Biochemist: The target is a DUF960 family protein: MTKMKAPERYITRGIQGNLSPHLQQILFSLVDTRDNDAEKNGQKADYLSVFHIKRKDKRHIQIKMLQEQPPYNLKYMIQSIEDFKKSKVYVVREDDIDPFYIMLLPTEY

The starting binder is a nanobody: DVQLQESGGGLVQAGGSLRLSCAASGSLSSFASVGWWRQAPGKEREFVARILRYGVIELADSVKGRFTISIDSAENTLALQMNRLKPEDTAVYYCFASGNRGYWGQGTQVTVSS

How does it sit?

Structural biologist: Every structure and binding effect here is a computed prediction, not a measurement. Numbering is sequential along each chain, with no antibody scheme. The binder's CDR2 lies across the target's strands, with Leu52 against target Tyr10 and Phe100, Tyr54 on a hydrophobic patch, and Arg53 paired with target Glu94. CDR1 and CDR3 meet the target loop containing Asp96, Ile97 and Asp98.

Biochemist: Binder Ser33 only grazes target Asp96. Does S33R count as stronger, weaker or no change?

Structural biologist: Stronger, by prediction, so it is kept. The arginine forms salt bridges with target Asp96 and Asp98, hydrogen-bonds to the Asp98 backbone and rests against Phe100. A long, positive side chain probably suits this acidic loop.

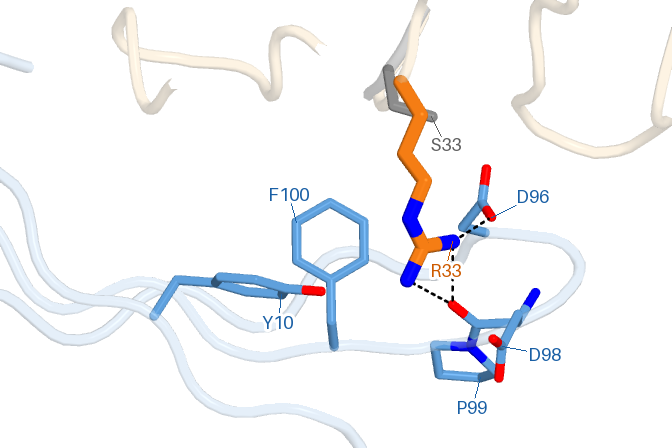
S33R is shown with the old side chain gray, the new one orange, and target residues including Asp96, Asp98 and Phe100 blue. Throughout, dashed lines are the polar contacts of just the one model drawn; the description keeps to bonds found in a majority of the models.

Biochemist: Binder Glu58 now just brushes target Tyr10. In which direction does E58D push binding?

Structural biologist: Upward in the model, and it joins S33R. The shorter aspartate settles against Tyr10, while binder Arg33 and Arg50 gain salt bridges to target Glu8. Shortening the acid may leave those arginines freer to pair with the target.

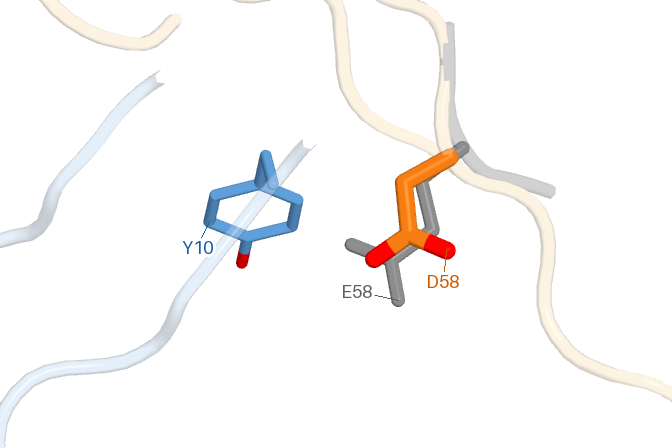
E58D is shown beside target Tyr10.

Biochemist: Binder Arg33 engages target Glu8, Asp96, Asp98 and Phe100. Does R33G make the binder stick better?

Structural biologist: No, predicted binding is far worse. Glycine makes no lasting target contact, and binder Arg50 loses its bridge to Glu8. A new hydrogen bond from binder Asp58 to target Tyr10 apparently cannot replace the missing charge pairs.

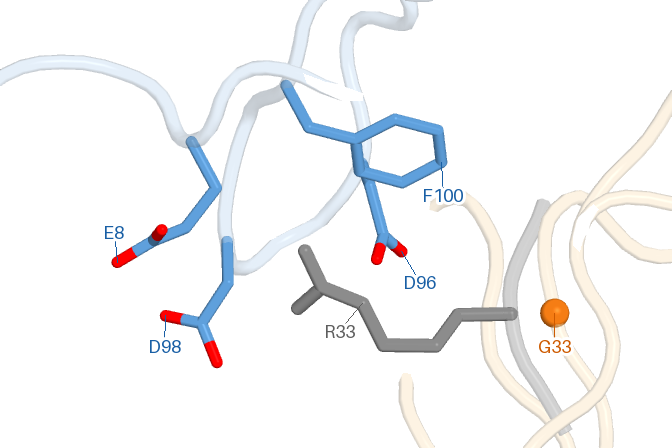
R33G is shown with target Glu8, Asp96, Asp98 and Phe100.

Biochemist: Binder Tyr54 lies on target Val92, Ile102, Leu104 and Tyr109, while binder Asn100 skims target Ile97. After Y54F and N100R together, does it attach better?

Structural biologist: Yes, it is predicted to attach better, so both join S33R and E58D in the best design so far. Phenylalanine covers the same patch, and arginine still only skims Ile97. The contacts don't explain the gain. Dropping a hydroxyl on a greasy surface could help, as could adding positive charge near the acidic loop, but neither substitution can take the credit alone.

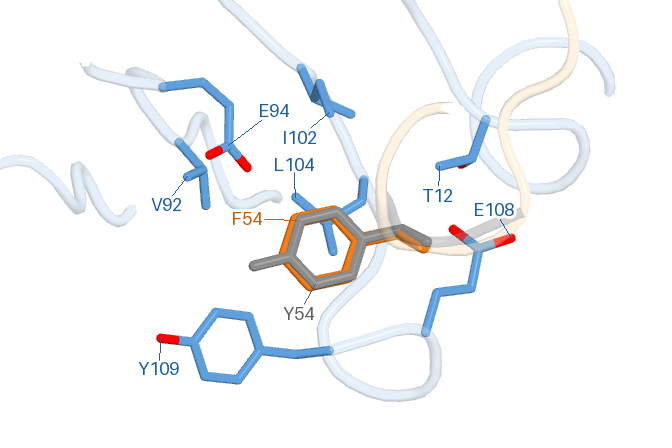
Y54F is shown with target Val92, Ile102, Leu104 and Tyr109.

Biochemist: Binder Leu52 rests on target Tyr10 and Phe100, and binder Gly102 hardly reaches target Ile97. Is binding worse or better with L52N plus G102S?

Structural biologist: Much worse, by prediction, and the mutant cannot be placed reliably on the target. A polar amide may be a poor partner for those aromatic rings, though this pair doesn't separate the two effects.

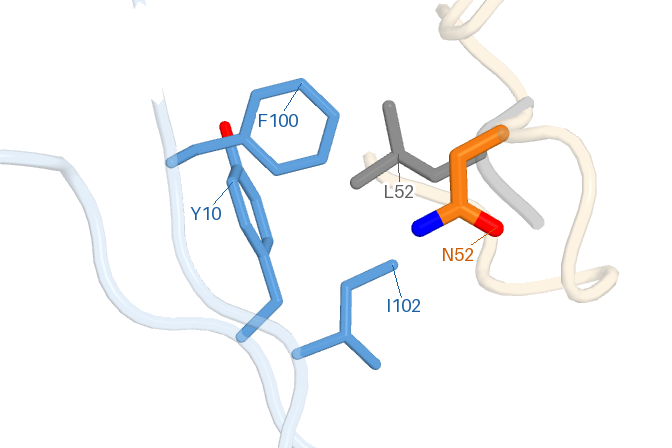
L52N is overlaid on the earlier design's pose, with target Tyr10, Phe100 and Ile102.

Biochemist: Take binder Leu52 again, against those same rings. Would you class L52F as stronger, weaker or unchanged?

Structural biologist: Far weaker in the model. Phenylalanine still touches both rings, but binder Asp58 loses target Tyr10, and binder Arg33 loses its bridge to target Glu8. The extra bulk probably displaces its neighbours, so hydrophobicity alone seems insufficient.

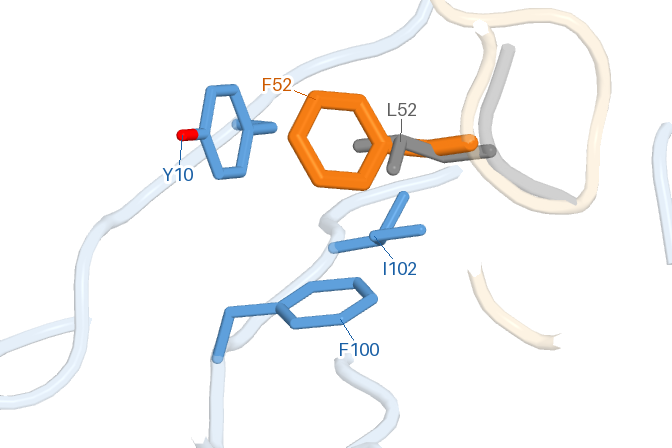
L52F is shown with target Tyr10, Phe100 and Ile102.

Biochemist: Binder Phe54 covers the hydrophobic patch, and binder Arg100 grazes target Ile97. Which way do F54R and R100N together push binding?

Structural biologist: Sharply downward, the prediction says, with no dependable bound arrangement. Placing a charge on the hydrophobic patch is a plausible cost, although the return to asparagine may contribute too.

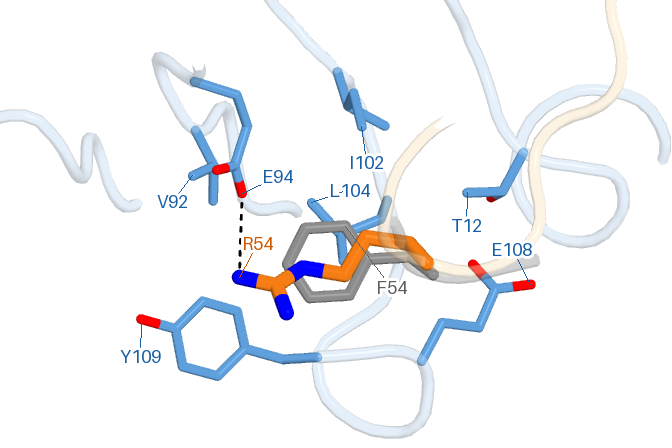
F54R is shown with target Val92, Ile102, Leu104 and Tyr109.

Biochemist: Binder Arg50 hydrogen-bonds to target Tyr10, while binder Ser98 hydrogen-bonds to target Asp96 and leans on Ile97. Does R50N with S98E improve the grip?

Structural biologist: No, computed binding is much worse. The asparagine holds no steady contact. The glutamate hydrogen-bonds to the backbone of target Asp98, but binder Arg33 loses its bridge to Asp96. Both substitutions make the binder more negative, which probably suits this acidic surface poorly.

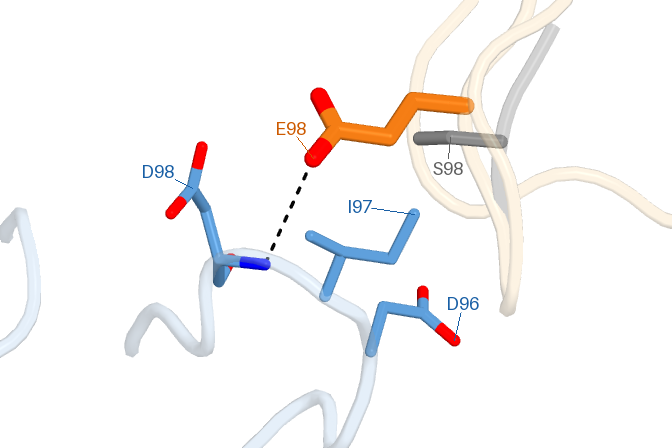
S98E is shown with target Asp96, Ile97 and Asp98.

Biochemist: Binder Ala32 nestles against target Asp96 and Phe100. After A32L, does the binder attach better than before?

Structural biologist: No, it is expected to attach far less well. No convincing complex emerges, so I can only infer that the space holding a methyl group is too tight for leucine.

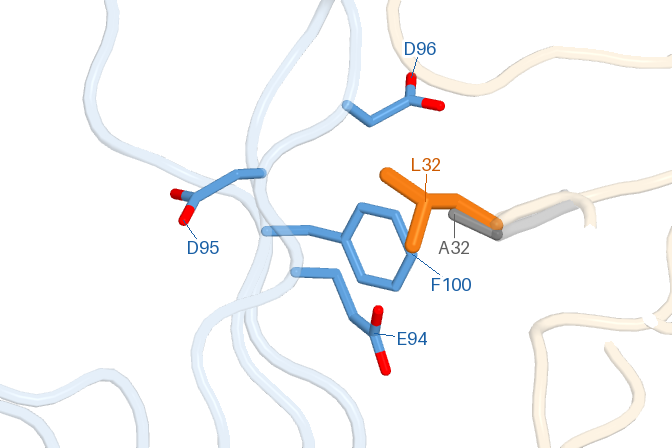
A32L is overlaid on the earlier design's pose, with target Glu94, Asp96 and Phe100.

Biochemist: With binder Phe54 on the hydrophobic patch and Ser98 at target Asp96 and Ile97, is binding worse or better after F54I plus S98N?

Structural biologist: Far worse in the prediction, and the binder's placement becomes uncertain. Branched isoleucine may cover the patch less well than a flat ring, or asparagine may crowd the loop. Their shares can't be separated.

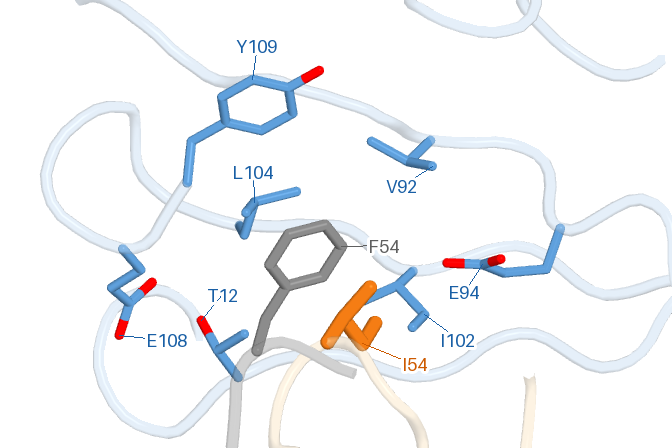
F54I is overlaid on the earlier design's pose, with target Val92, Ile102, Leu104 and Tyr109.

Biochemist: F54A alone removes the binder's ring from target Val92, Ile102, Leu104 and Tyr109. Stronger, weaker or no change?

Structural biologist: Much weaker, as modelled, with no trustworthy docking. Alanine is presumably too small to span the patch, suggesting that the ring serves as an anchor.

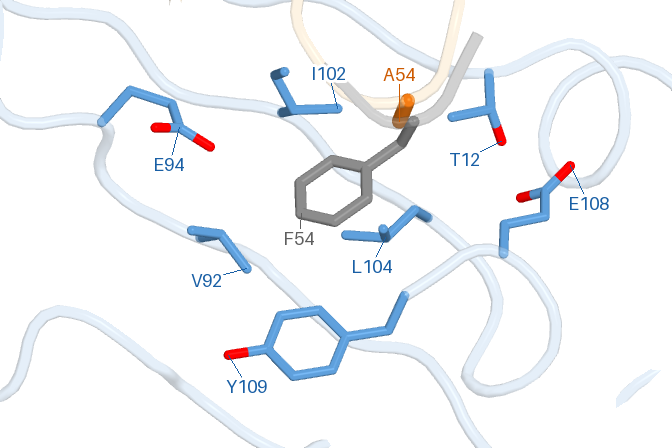
F54A is shown with target Val92, Ile102, Leu104 and Tyr109.

Biochemist: Binder Arg100 makes only glancing contact with target Ile97. In which direction does R100G move binding?

Structural biologist: Downward, by prediction. The new glycine's backbone hydrogen-bonds to target Asp96, but binder Gly99 loses its backbone bond to Ile97, and binder Arg33 its bridge to target Glu8. Arginine may help indirectly, through its charge or by keeping CDR3 less flexible than glycine does.

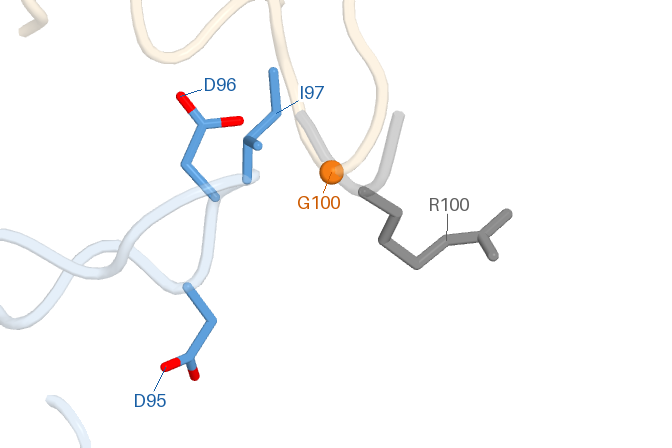
R100G is shown with target Asp95, Asp96 and Ile97.

Biochemist: Binder Gly99 uses its backbone to hydrogen-bond with target Asp96 and the Ile97 backbone. Does G99E make the binder stick better?

Structural biologist: No, modelled binding is worse. Both bonds survive, although binder Arg33 loses its bridge to target Glu8. The likely cost is another negative charge beside the acidic loop, or the loss of glycine's backbone freedom.

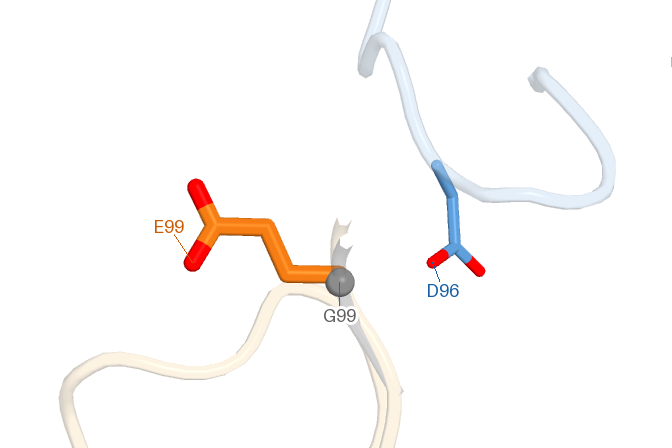
G99E is shown beside target Asp96.

Biochemist: Binder Leu52 contacts target Tyr10 and Phe100. Is attachment better after L52P?

Structural biologist: No, predicted attachment is far poorer, and the model finds no reliable fit. Proline lacks leucine's reach and restricts the backbone, so it may both uncover the rings and distort CDR2.

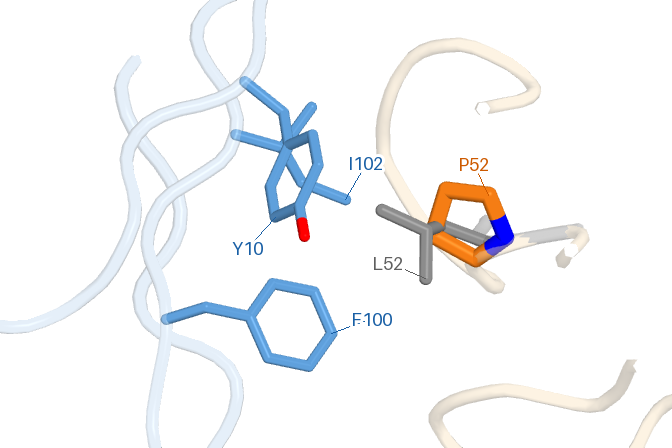
L52P is overlaid on the earlier design's pose, with target Tyr10, Phe100 and Ile102.

Biochemist: Binder Ser98 hydrogen-bonds to target Asp96 and touches Ile97. Is binding worse or better with S98D?

Structural biologist: Much worse, computationally. The new carboxylate sits close to that of Asp96, probably trading a hydrogen bond for repulsion. Binder Ala32 also loses its packing against Asp96, and binder Arg53 its packing against target Glu94.

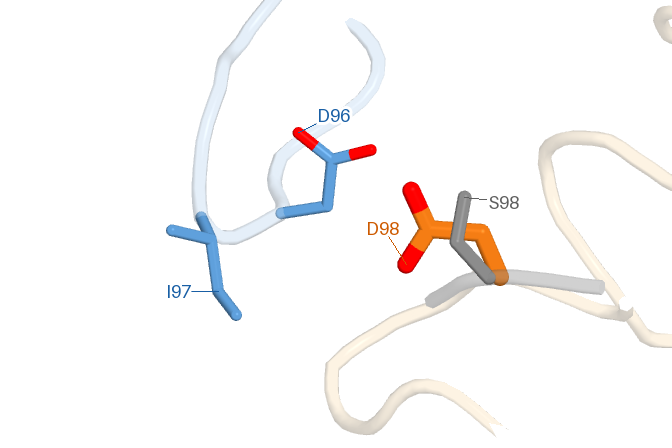
S98D is shown with target Asp96 and Ile97.

Biochemist: Binder Asp58 lies against target Tyr10. Where does D58N belong: stronger, weaker or unchanged?

Structural biologist: Far weaker, by prediction. Asparagine keeps the Tyr10 contact and binder Ala32 gains one with target Glu94, but binder Arg33 loses target Glu8. Since the shape hardly changes, aspartate's charge seems to matter, perhaps by positioning the binder's arginines.

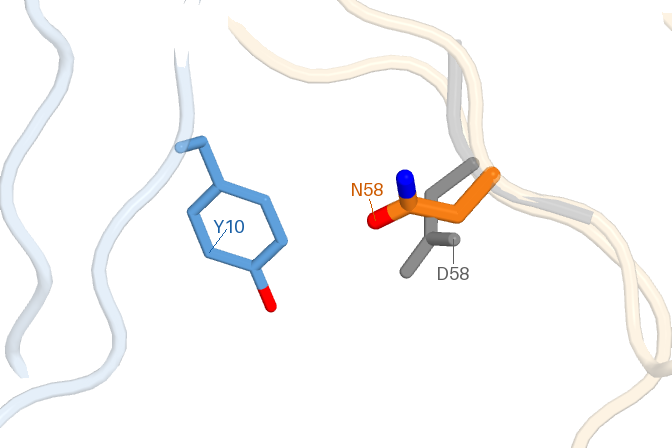
D58N is shown beside target Tyr10.

Biochemist: Back to binder Gly99, with its backbone bonds to target Asp96 and Ile97. Which way does G99L push binding?

Structural biologist: Downward in the model. Both bonds disappear, and leucine merely brushes target Asp95. Together with G99E, this suggests that the close backbone approach works best without a side chain.

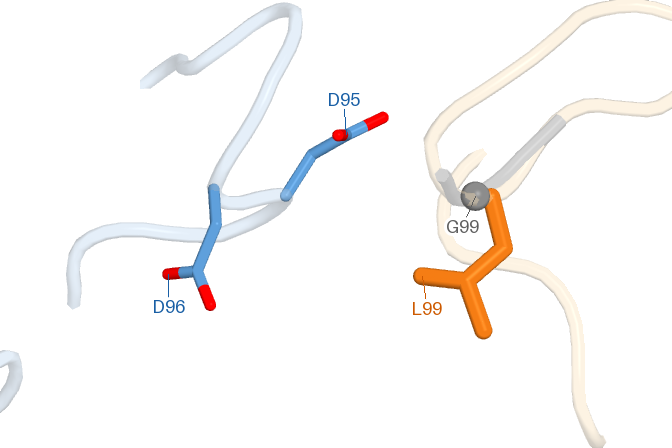
G99L is shown with target Asp95 and Asp96.

Biochemist: D58I replaces the binder's aspartate on target Tyr10 with a hydrophobic residue. Does that mutant hold on better?

Structural biologist: No, it is predicted to bind worse. Isoleucine still meets Tyr10, but binder Arg33 again loses target Glu8, which fits a role for the short acid. The contacts don't explain why isoleucine costs less than asparagine.

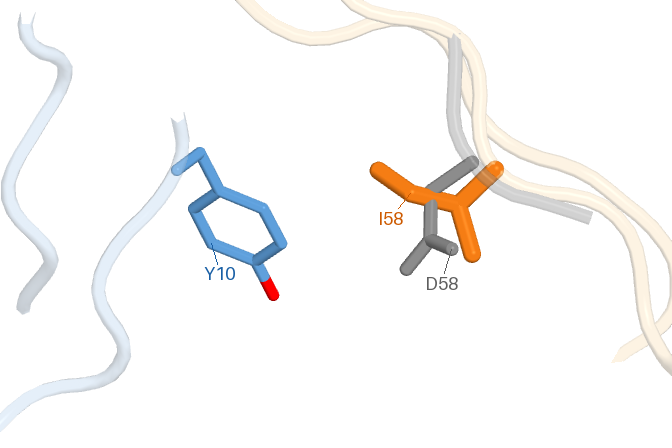
D58I is shown beside target Tyr10.

Biochemist: Binder Leu52 sits on target Tyr10 and Phe100. With L52N alone, does the binder attach better?

Structural biologist: No, far less well in the prediction, again without a credible bound position. This substitution is therefore damaging even without G102S, probably because the rings need a nonpolar partner of the right size.

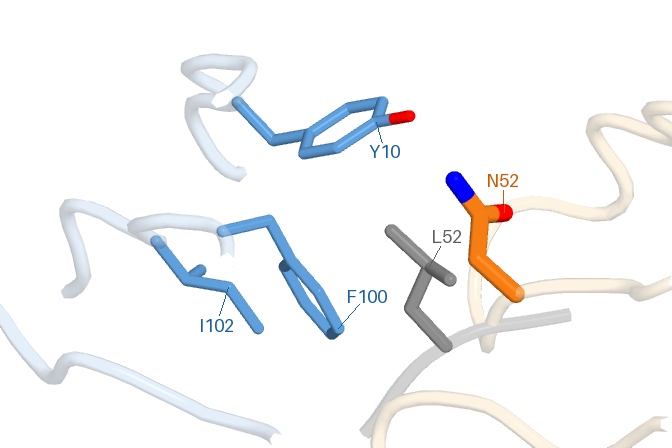
L52N is shown with target Tyr10, Phe100 and Ile102.

Biochemist: Which design comes out best overall?

Structural biologist: The one carrying S33R, Y54F, E58D and N100R. It is predicted to bind far better than the start, with moderate confidence in its interface. Its sequence is: DVQLQESGGGLVQAGGSLRLSCAASGSLSSFARVGWWRQAPGKEREFVARILRFGVIDLADSVKGRFTISIDSAENTLALQMNRLKPEDTAVYYCFASGRRGYWGQGTQVTVSS

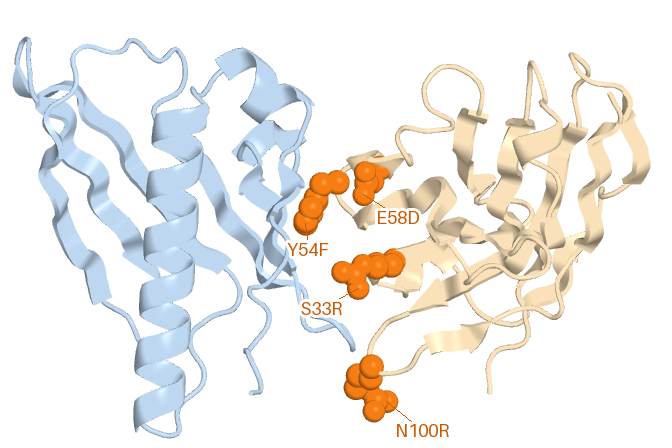
The final complex is shown with the target pale blue, the binder pale orange and side chains that differ from the start as orange spheres.

Biochemist: What does this target want from a binder?

Structural biologist: The predictions favor closely fitted hydrophobic residues on its strands: leucine at binder position 52, against target Tyr10 and Phe100, and an aromatic ring at 54, over target Val92, Ile102, Leu104 and Tyr109. For its acidic residues, they favor binder Arg33 reaching target Glu8 and Asp96, apparently supported by a short acid at binder position 58. Along the target's loop, they favor small binder residues, namely Ala32, Ser98 with its hydroxyl and Gly99 with its backbone bonds, while arginine does better than glycine at 100. Binder Arg50, Arg53 and Val56 also make contacts, though no mutant isolates their contributions.

The predictions argue against extra bulk at binder positions 32 and 99, a polar residue, proline or larger ring at 52, and losing the ring at 54. They also disfavor removing the charge at 33 or 58, and placing acids at 98 or 99, where they face the target's own.